# Fitting a minibinder to a helical patch of an MmcQ/YjbR family protein

The target, an MmcQ/YjbR family DNA-binding protein, posed a problem of mixed chemistry. Its largely helical site set leucines, a methionine and glycines among polar side chains and several acidic ones. A binder had to cover the nonpolar surface without stripping water from polar groups and leaving them unpaired.

Target sequence: MTVTSEQARQSALALPEAVEQDHHGRPSFRVAGKIFATLWDEHHLNVMLDEGGILTAIQSEPDVCAEVWWGKRLAAVRVDLRRADPEMLAGLLTEAWELRAPKRLLRS

Starting minibinder, 71 residues: NRFEKFEALGLNLEELERAIRRAKRFIGYYERKMAENAGDGEAYEEYRRKREIAREILRFLERLYRKRAAQ

Folding the sequences together gives this model.
């Protein structure tokens, strides 16, 4: 039904070689030094998909997912953890991680 | 007008492939939710409606992929 911030943290850290690191006072989740998600606040996770993935998620789940813009750049999907399903969130996190993971970690 | 937003992004073939995979994952997710809620007609219909939206997105993205691959 809902995802707590701790469940979101654990879901991100379950991905291979994912590590948590502070990012300007917020938890960030990284692989190979690259951020794939940040815990924006207790109820919101920013997931760094590519633009097509962000738009697909928002159009499929408009009540759960929102756009995050950095200037004119579509930067992330913001997931409302209070409305998110754990399975859906794990899928989004996996895709963001895949965009950044070293090739040796990716299955062909 | 969700389809105009996808065209405006100017996605290349690799980006389109990833978007197509995401849409397919949403379809699969909604189909599992429909099965889980078969005894709750209101929940079932809500997920069925979401699945149909995700299928429309998929069909559009596949058409866009074919258009871009022909260029």
């Amino acid at each position: 039904m809902t995802v707590t911030s701790e469940q979101a943290r654990q879901s991100a850290l379950a991905l291979p070689e994912a590590v948590e690191q502070d990012h300007h006072g917020r938890p960030s989740f990284r692989v190979a030094g690259k951020i794939f998600a940040t815990l924006w606040d207790e109820h919101h996770l920013n997931v760094m998909l590519d633009e097509g993935g962000i738009l697909t998620a928002i159009q499929s789940e408009p009540d759960v997912c929102a756009e995050v813009w950095w200037g004119k750049r579509l930067a992330a999907v913001r997931v409302d953890l209070r409305r998110a399903d754990p399975e859906m969130l794990a899928g989004l996190l996996t895709e963001a991680w895949e965009l950044r993971a070293p090739k040796r970690l990716l299955r062909s | 007008n969700r389809f105009e937003k996808f065209e405006a992004l100017g996605l290349n073939l690799e980006e389109l492939e990833r978007a197509i995979r995401r849409a397919k994952r949403f379809i699969g997710y909604y189909e599992r939710k429909m099965a889980e809620n078969a005894g709750d007609g209101e929940a079932y219909e809500e997920y069925r409606r979401k699945r149909e939206i995700a299928r429309e997105i998929l069909r559009f993205l596949e058409r866009l992929y074919r258009k871009r691959a022909a260029q």

No measurements underlie these structures or binding outcomes; all are computed predictions. Each round made one substitution in the working design, the best design up to that point.

## The first helix against target Leu55 and Thr56

Round 1 changed binder lysine 5 to tyrosine, and the binder was predicted to be impaired in binding relative to the starting design. Both side chains rested against target Leu55, so the contacts did not explain the loss. Removing a positive charge near an acidic surface may have contributed. Lys5 stayed.

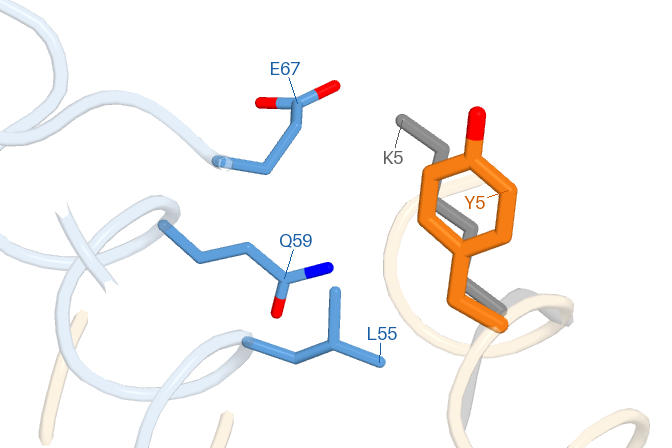
Lysine 5 to tyrosine, with the old side chain in gray, the new one in orange and target Leu55, Gln59 and Glu67 in blue. In every panel, a dashed line is a polar contact in that particular model; only those that persist from model to model count as bonds in the text.

In round 2, changing binder phenylalanine 6 to alanine weakened the predicted association. The ring had covered target Leu55, Thr56 and Gln59, whereas the methyl group only grazed Leu55. Binder Lys5 and Leu9 also lost their hold on that leucine. New contacts from binder Phe3, and a salt bridge from binder Arg2 to target Glu67, apparently could not replace the missing packing. The substitution was dropped.

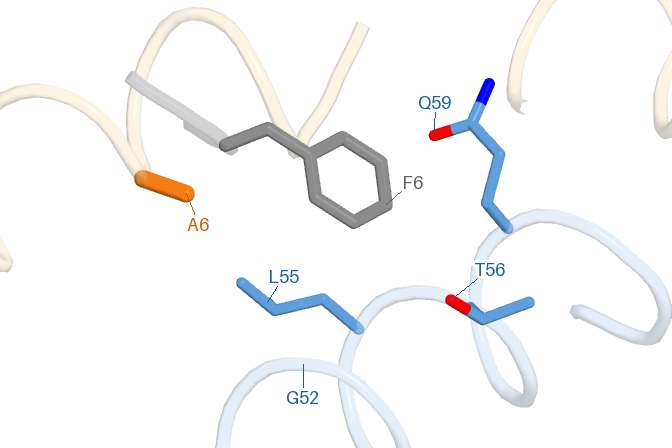
Phenylalanine 6 to alanine, beside target Gly52, Leu55, Thr56 and Gln59.

Round 3 changed binder phenylalanine 6 to tyrosine, giving a complex predicted to be tighter than that of the working design. The ring still lay against target Leu55, and the residue now formed hydrogen bonds to both the backbone and the side chain of target Thr56. Tyrosine differs from phenylalanine only by a hydroxyl, so the gain probably came from pairing polar groups while preserving aromatic packing. Tyr6 entered the working design.

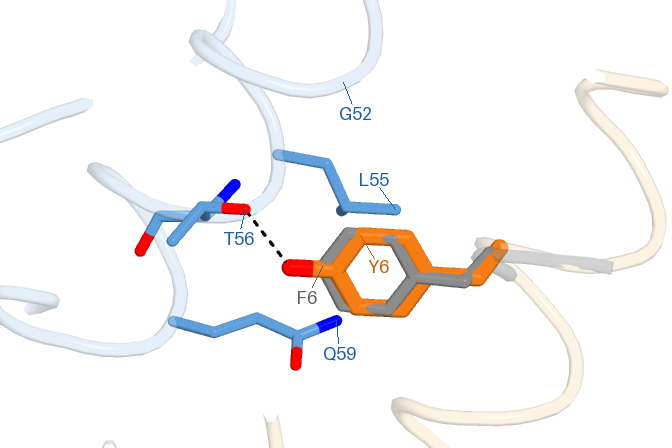
Phenylalanine 6 to tyrosine, beside target Gly52, Leu55, Thr56 and Gln59.

Round 4 changed binder lysine 5 to histidine, leaving the binder greatly impaired in predicted binding. Histidine touched target Leu55 as lysine had, so no lost contact accounted for so large an effect. Like tyrosine, however, it replaced a flexible, positive side chain with a mostly neutral ring, suggesting that charge or flexibility mattered here. Lys5 was retained.

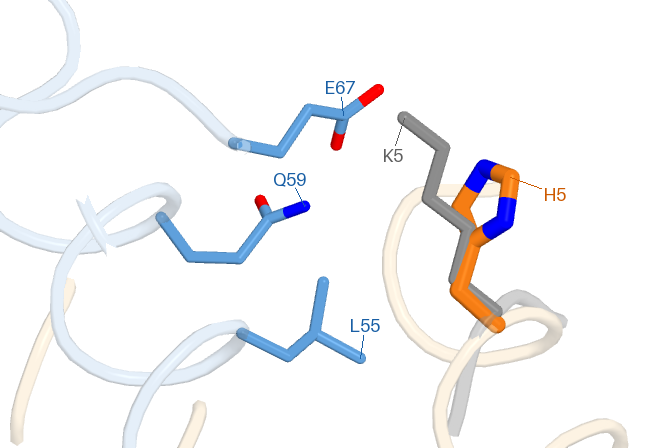
Lysine 5 to histidine, with target Leu55, Gln59 and Glu67.

## Aromatic side chains across the three helices

In round 5, changing binder phenylalanine 26 to leucine did not appreciably alter the predicted association. From the second helix, Phe26 had spanned target Thr56, Ala57, Ser60 and Met88. Leucine merely brushed Thr56 and Ser60, and binder Tyr30 lost its hydrogen bond to the target's Ser60 backbone. The contacts left it unclear why this thinner packing was tolerated. With nothing gained, Phe26 stayed.

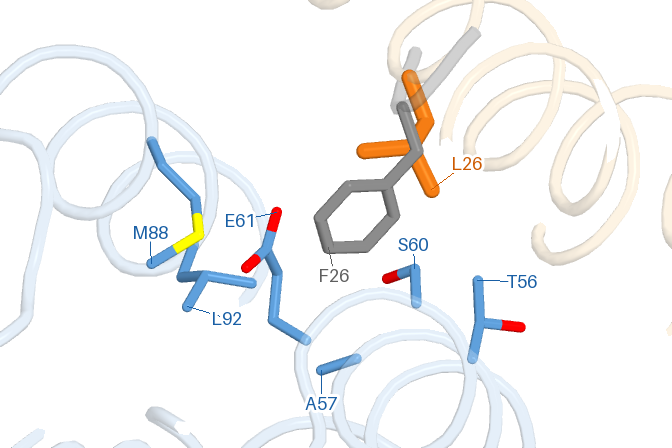
Phenylalanine 26 to leucine, with target Thr56, Ala57, Ser60, Glu61, Met88 and Leu92.

Round 6 changed binder tyrosine 6 to tryptophan, and the modelled complex was likely looser than with the working design. The larger ring covered target Gly52, Leu55 and Thr56 and made a hydrogen bond to Gln59, but the hydrogen bonds to Thr56 disappeared. Binder Ala19 also lost contact with target Gly52, and binder Arg22 shifted partners. The extra bulk may have disturbed the neighboring fit, and Tyr6 was kept.

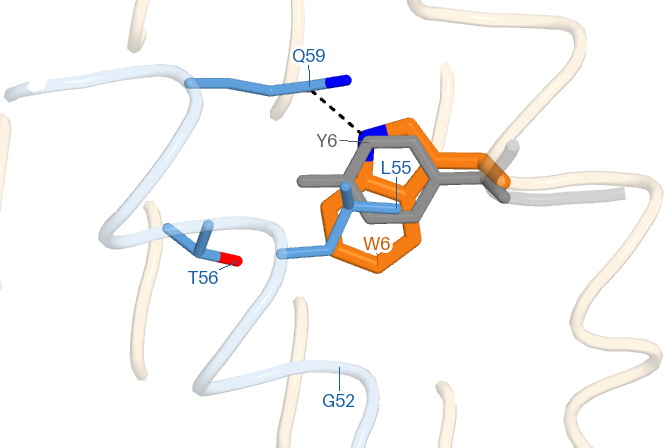
Tyrosine 6 to tryptophan, against target Gly52, Leu55, Thr56 and Gln59.

Round 7 changed binder tyrosine 47 to methionine, and the binder was essentially unchanged in predicted binding. Neither side chain at this third-helix position made a lasting contact with the target, which plausibly explained the indifference. The substitution was not carried forward.

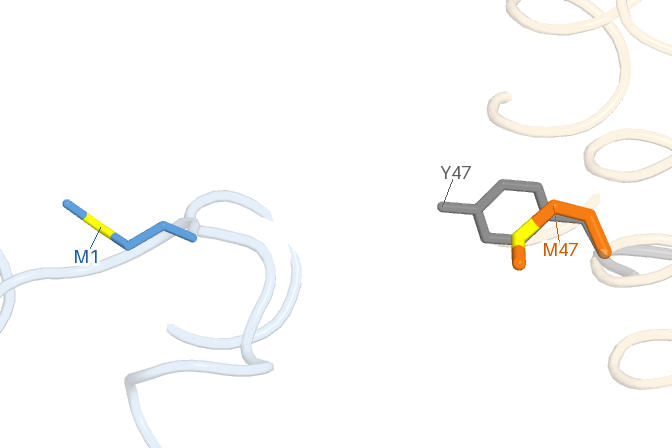
Tyrosine 47 to methionine, shown with target Met1.

In round 8, changing binder tyrosine 6 to leucine weakened the computed association. Leucine lay against target Leu55 and Gln59, but its side chain could form no hydrogen bonds to Thr56, and binder Lys5 lost contact with target Leu55. Hydrophobic contact alone seemed a poor replacement for the ring and its hydroxyl, so Tyr6 remained.

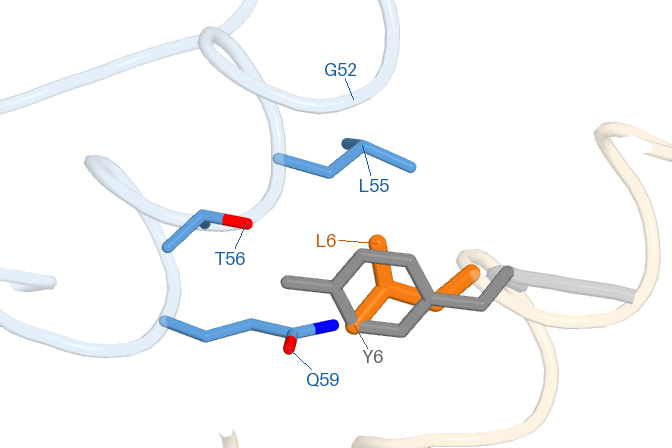
Tyrosine 6 to leucine, against target Gly52, Leu55, Thr56 and Gln59.

## The second helix, from target Gly52 to the acidic rim

Round 9 changed binder alanine 19 to histidine, and the complex was expected to be far looser than with the working design. Ala19 had sat against target Gly52, where the absence of a side chain allows a helix to approach closely. With histidine, the binder could not be placed reliably on the target, so there were no new contacts to interpret. Crowding by the larger ring was a reasonable guess. Ala19 stayed.

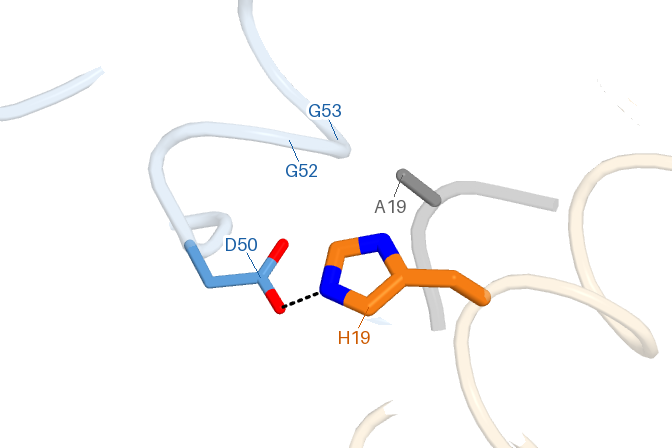
Alanine 19 to histidine, with target Asp50, Gly52 and Gly53.

Round 10 changed binder arginine 32 to phenylalanine, leaving the binder impaired in predicted binding. Arginine had formed a salt bridge with target Glu87, while phenylalanine simply leaned against that residue. A nonpolar ring offers a carboxylate neither an opposite charge nor a good hydrogen bond, which probably accounted for the loss. Arg32 was retained.

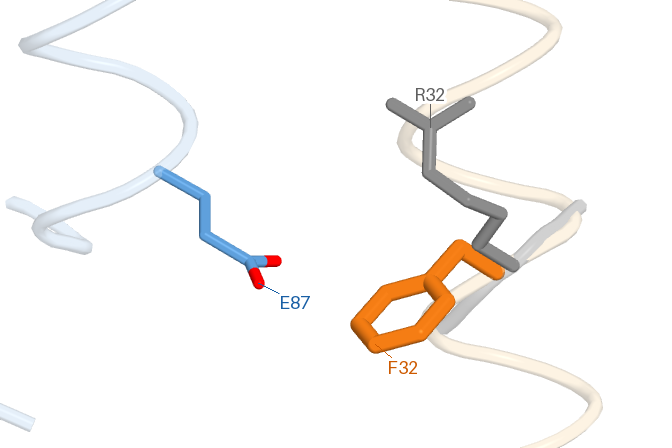
Arginine 32 to phenylalanine, beside target Glu87.

In round 11, changing binder tyrosine 29 to asparagine strengthened the predicted association. Tyrosine had lain across target Asp85, Glu87 and Met88, with a hydrogen bond to Asp85. Asparagine only skimmed those residues, while binder Leu11, in a loop, picked up contact with target Gly52.

These contacts did not readily explain the gain. Possibly a small polar residue left the acidic rim better hydrated, or let the helix settle more comfortably. Asn29 joined Tyr6 in the working design.

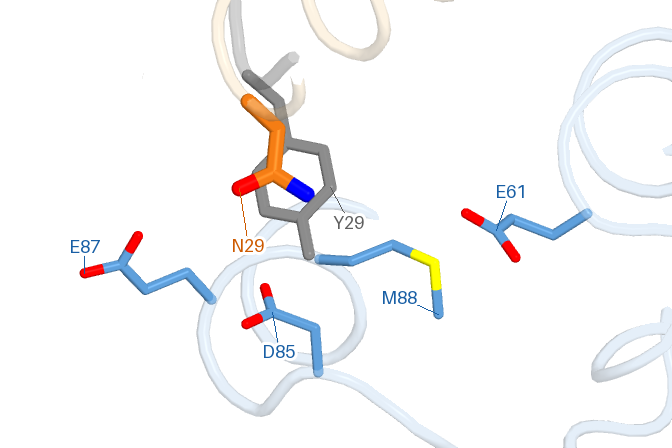
Tyrosine 29 to asparagine, with target Glu61, Asp85, Glu87 and Met88.

Round 12 changed binder tyrosine 30 to alanine, giving a complex predicted to be about as tight as that of the updated working design. Tyr30 had made hydrogen bonds to target Glu61 and the backbone of Ser60, whereas alanine had no persistent contact. Binder Arg32 gained a salt bridge to target Asp85, which may have compensated, although binder Glu46 also came near the like-charged target Asp63. Tyr30 was kept, but its hydrogen bonds appeared dispensable.

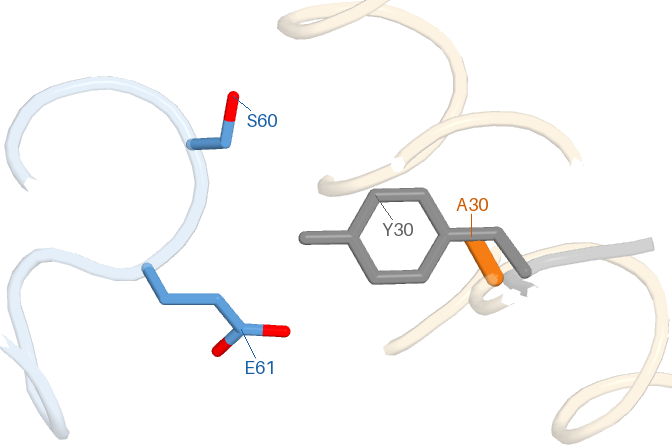
Tyrosine 30 to alanine, beside target Ser60 and Glu61.

## The side chains surrounding target Thr56

Round 13 changed binder tyrosine 6 to leucine again, now alongside Asn29, and the binder was severely impaired in predicted binding. Leucine touched target Thr56 and Gln59 but lacked tyrosine's hydrogen bonds, and neither it nor binder Lys5 held target Leu55. Binder Ala19 also parted from target Gly52. Losing this packing as well as the hydrogen bonds might explain the steeper penalty than in round 8. Tyr6 stayed.

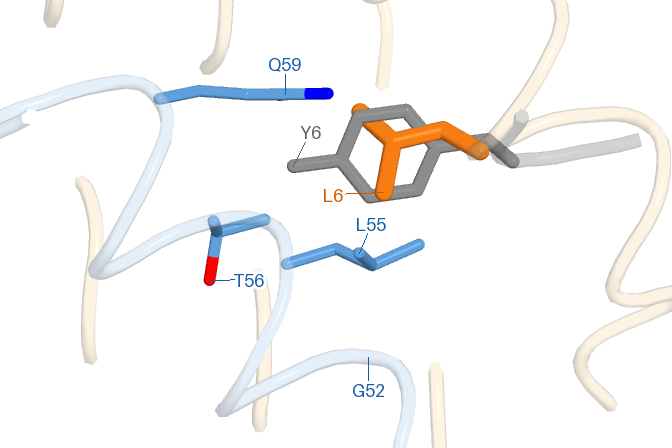
Tyrosine 6 to leucine, among target Gly52, Leu55, Thr56 and Gln59.

In round 14, repeating the substitution of binder tyrosine 6 to tryptophan greatly weakened the predicted association. Tryptophan spread over target Gly52, Leu55, Thr56 and Gln59, once more hydrogen bonding to Gln59 instead of Thr56. Binder Leu11 and Ala19 both lost contact with target Gly52, as though the ring had displaced them. Its broader coverage seemed to come at its neighbors' expense, and the substitution was dropped.

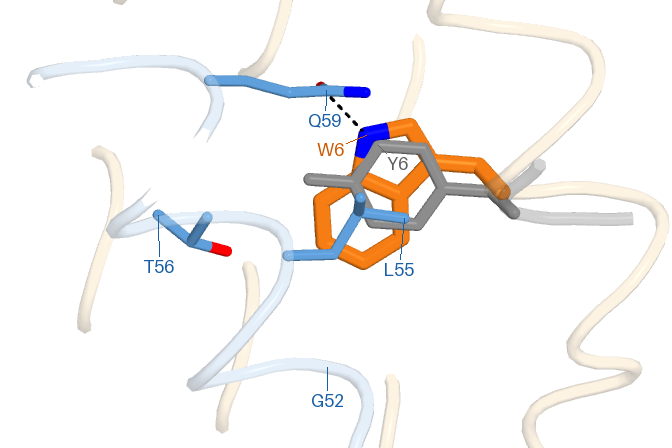
Tyrosine 6 to tryptophan, among target Gly52, Leu55, Thr56 and Gln59.

Round 15 changed binder phenylalanine 26 to leucine again, and the modelled complex was likely much looser than with the working design. As before, leucine gave up target Ala57 and Met88 and scarcely reached Thr56 and Ser60. Binder Leu11 and Ala19 lost target Gly52, and binder Arg22 lost target Leu92.

The same substitution had been tolerated in round 5, and the two working designs differed only at position 29. Perhaps binder Tyr29, which also covered target Met88, had provided support that Asn29 could not. A neutral result evidently need not survive a change one helical turn away. Phe26 remained.

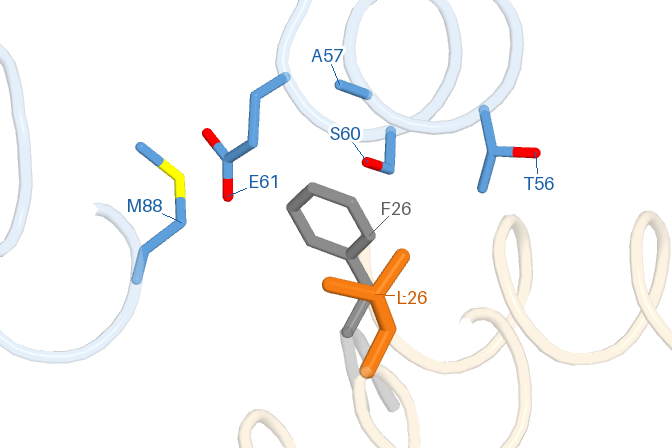
Phenylalanine 26 to leucine, with target Thr56, Ala57, Ser60, Glu61 and Met88.

Round 16 changed binder arginine 22 to tryptophan, leaving the binder greatly impaired in computed binding. Arginine had run along target Thr56, Leu92 and Glu95, forming a salt bridge with the glutamate. Tryptophan touched all of these, plus target Leu49, Gly53 and Gly91, but could not pair with the charge. The lost salt bridge, perhaps together with crowding, apparently outweighed the added surface. Arg22 was retained.

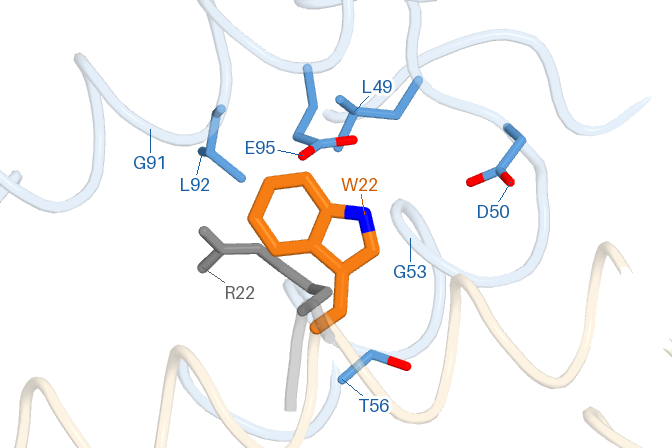
Arginine 22 to tryptophan, with target Leu49, Asp50, Gly53, Thr56, Gly91, Leu92 and Glu95.

## The interface as a whole

The best design carried two substitutions, tyrosine at position 6 and asparagine at position 29. It was predicted to bind far better than the starting design, with a confidently modelled interface.

Final sequence: NRFEKYEALGLNLEELERAIRRAKRFIGNYERKMAENAGDGEAYEEYRRKREIAREILRFLERLYRKRAAQ

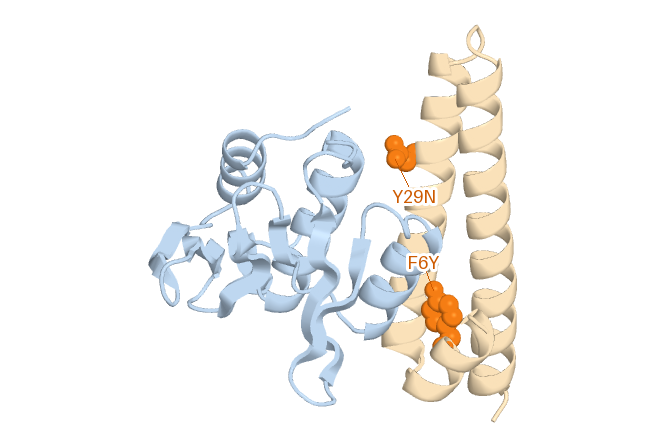
The whole final complex, with the target in pale blue, the binder in pale orange and the side chains that differ from the start as orange spheres.

At the center of the site, the predictions favored tyrosine at binder position 6, covering target Leu55 and Gln59 while hydrogen bonding to Thr56. They also favored phenylalanine at 26, reaching from target Thr56 to Met88, at least once position 29 held the smaller, polar asparagine that was preferred there. Opposite target Gly52, the small binder Ala19 fared far better than histidine.

Around this center, the predictions favored positive side chains: binder Arg22 paired with target Glu95, binder Arg32 with target Glu87, and binder Lys5 lay along target Leu55. Binder Arg18, Arg25, Lys33 and Lys50 formed further modelled salt bridges but were never varied. Positions 30 and 47 each tolerated the one substitution tried.

The changes to avoid, by these predictions, were rings in place of binder Lys5, Arg22 or Arg32, added bulk near the target's glycines, and any replacement at position 6 that sacrificed the hydrogen bonds to target Thr56.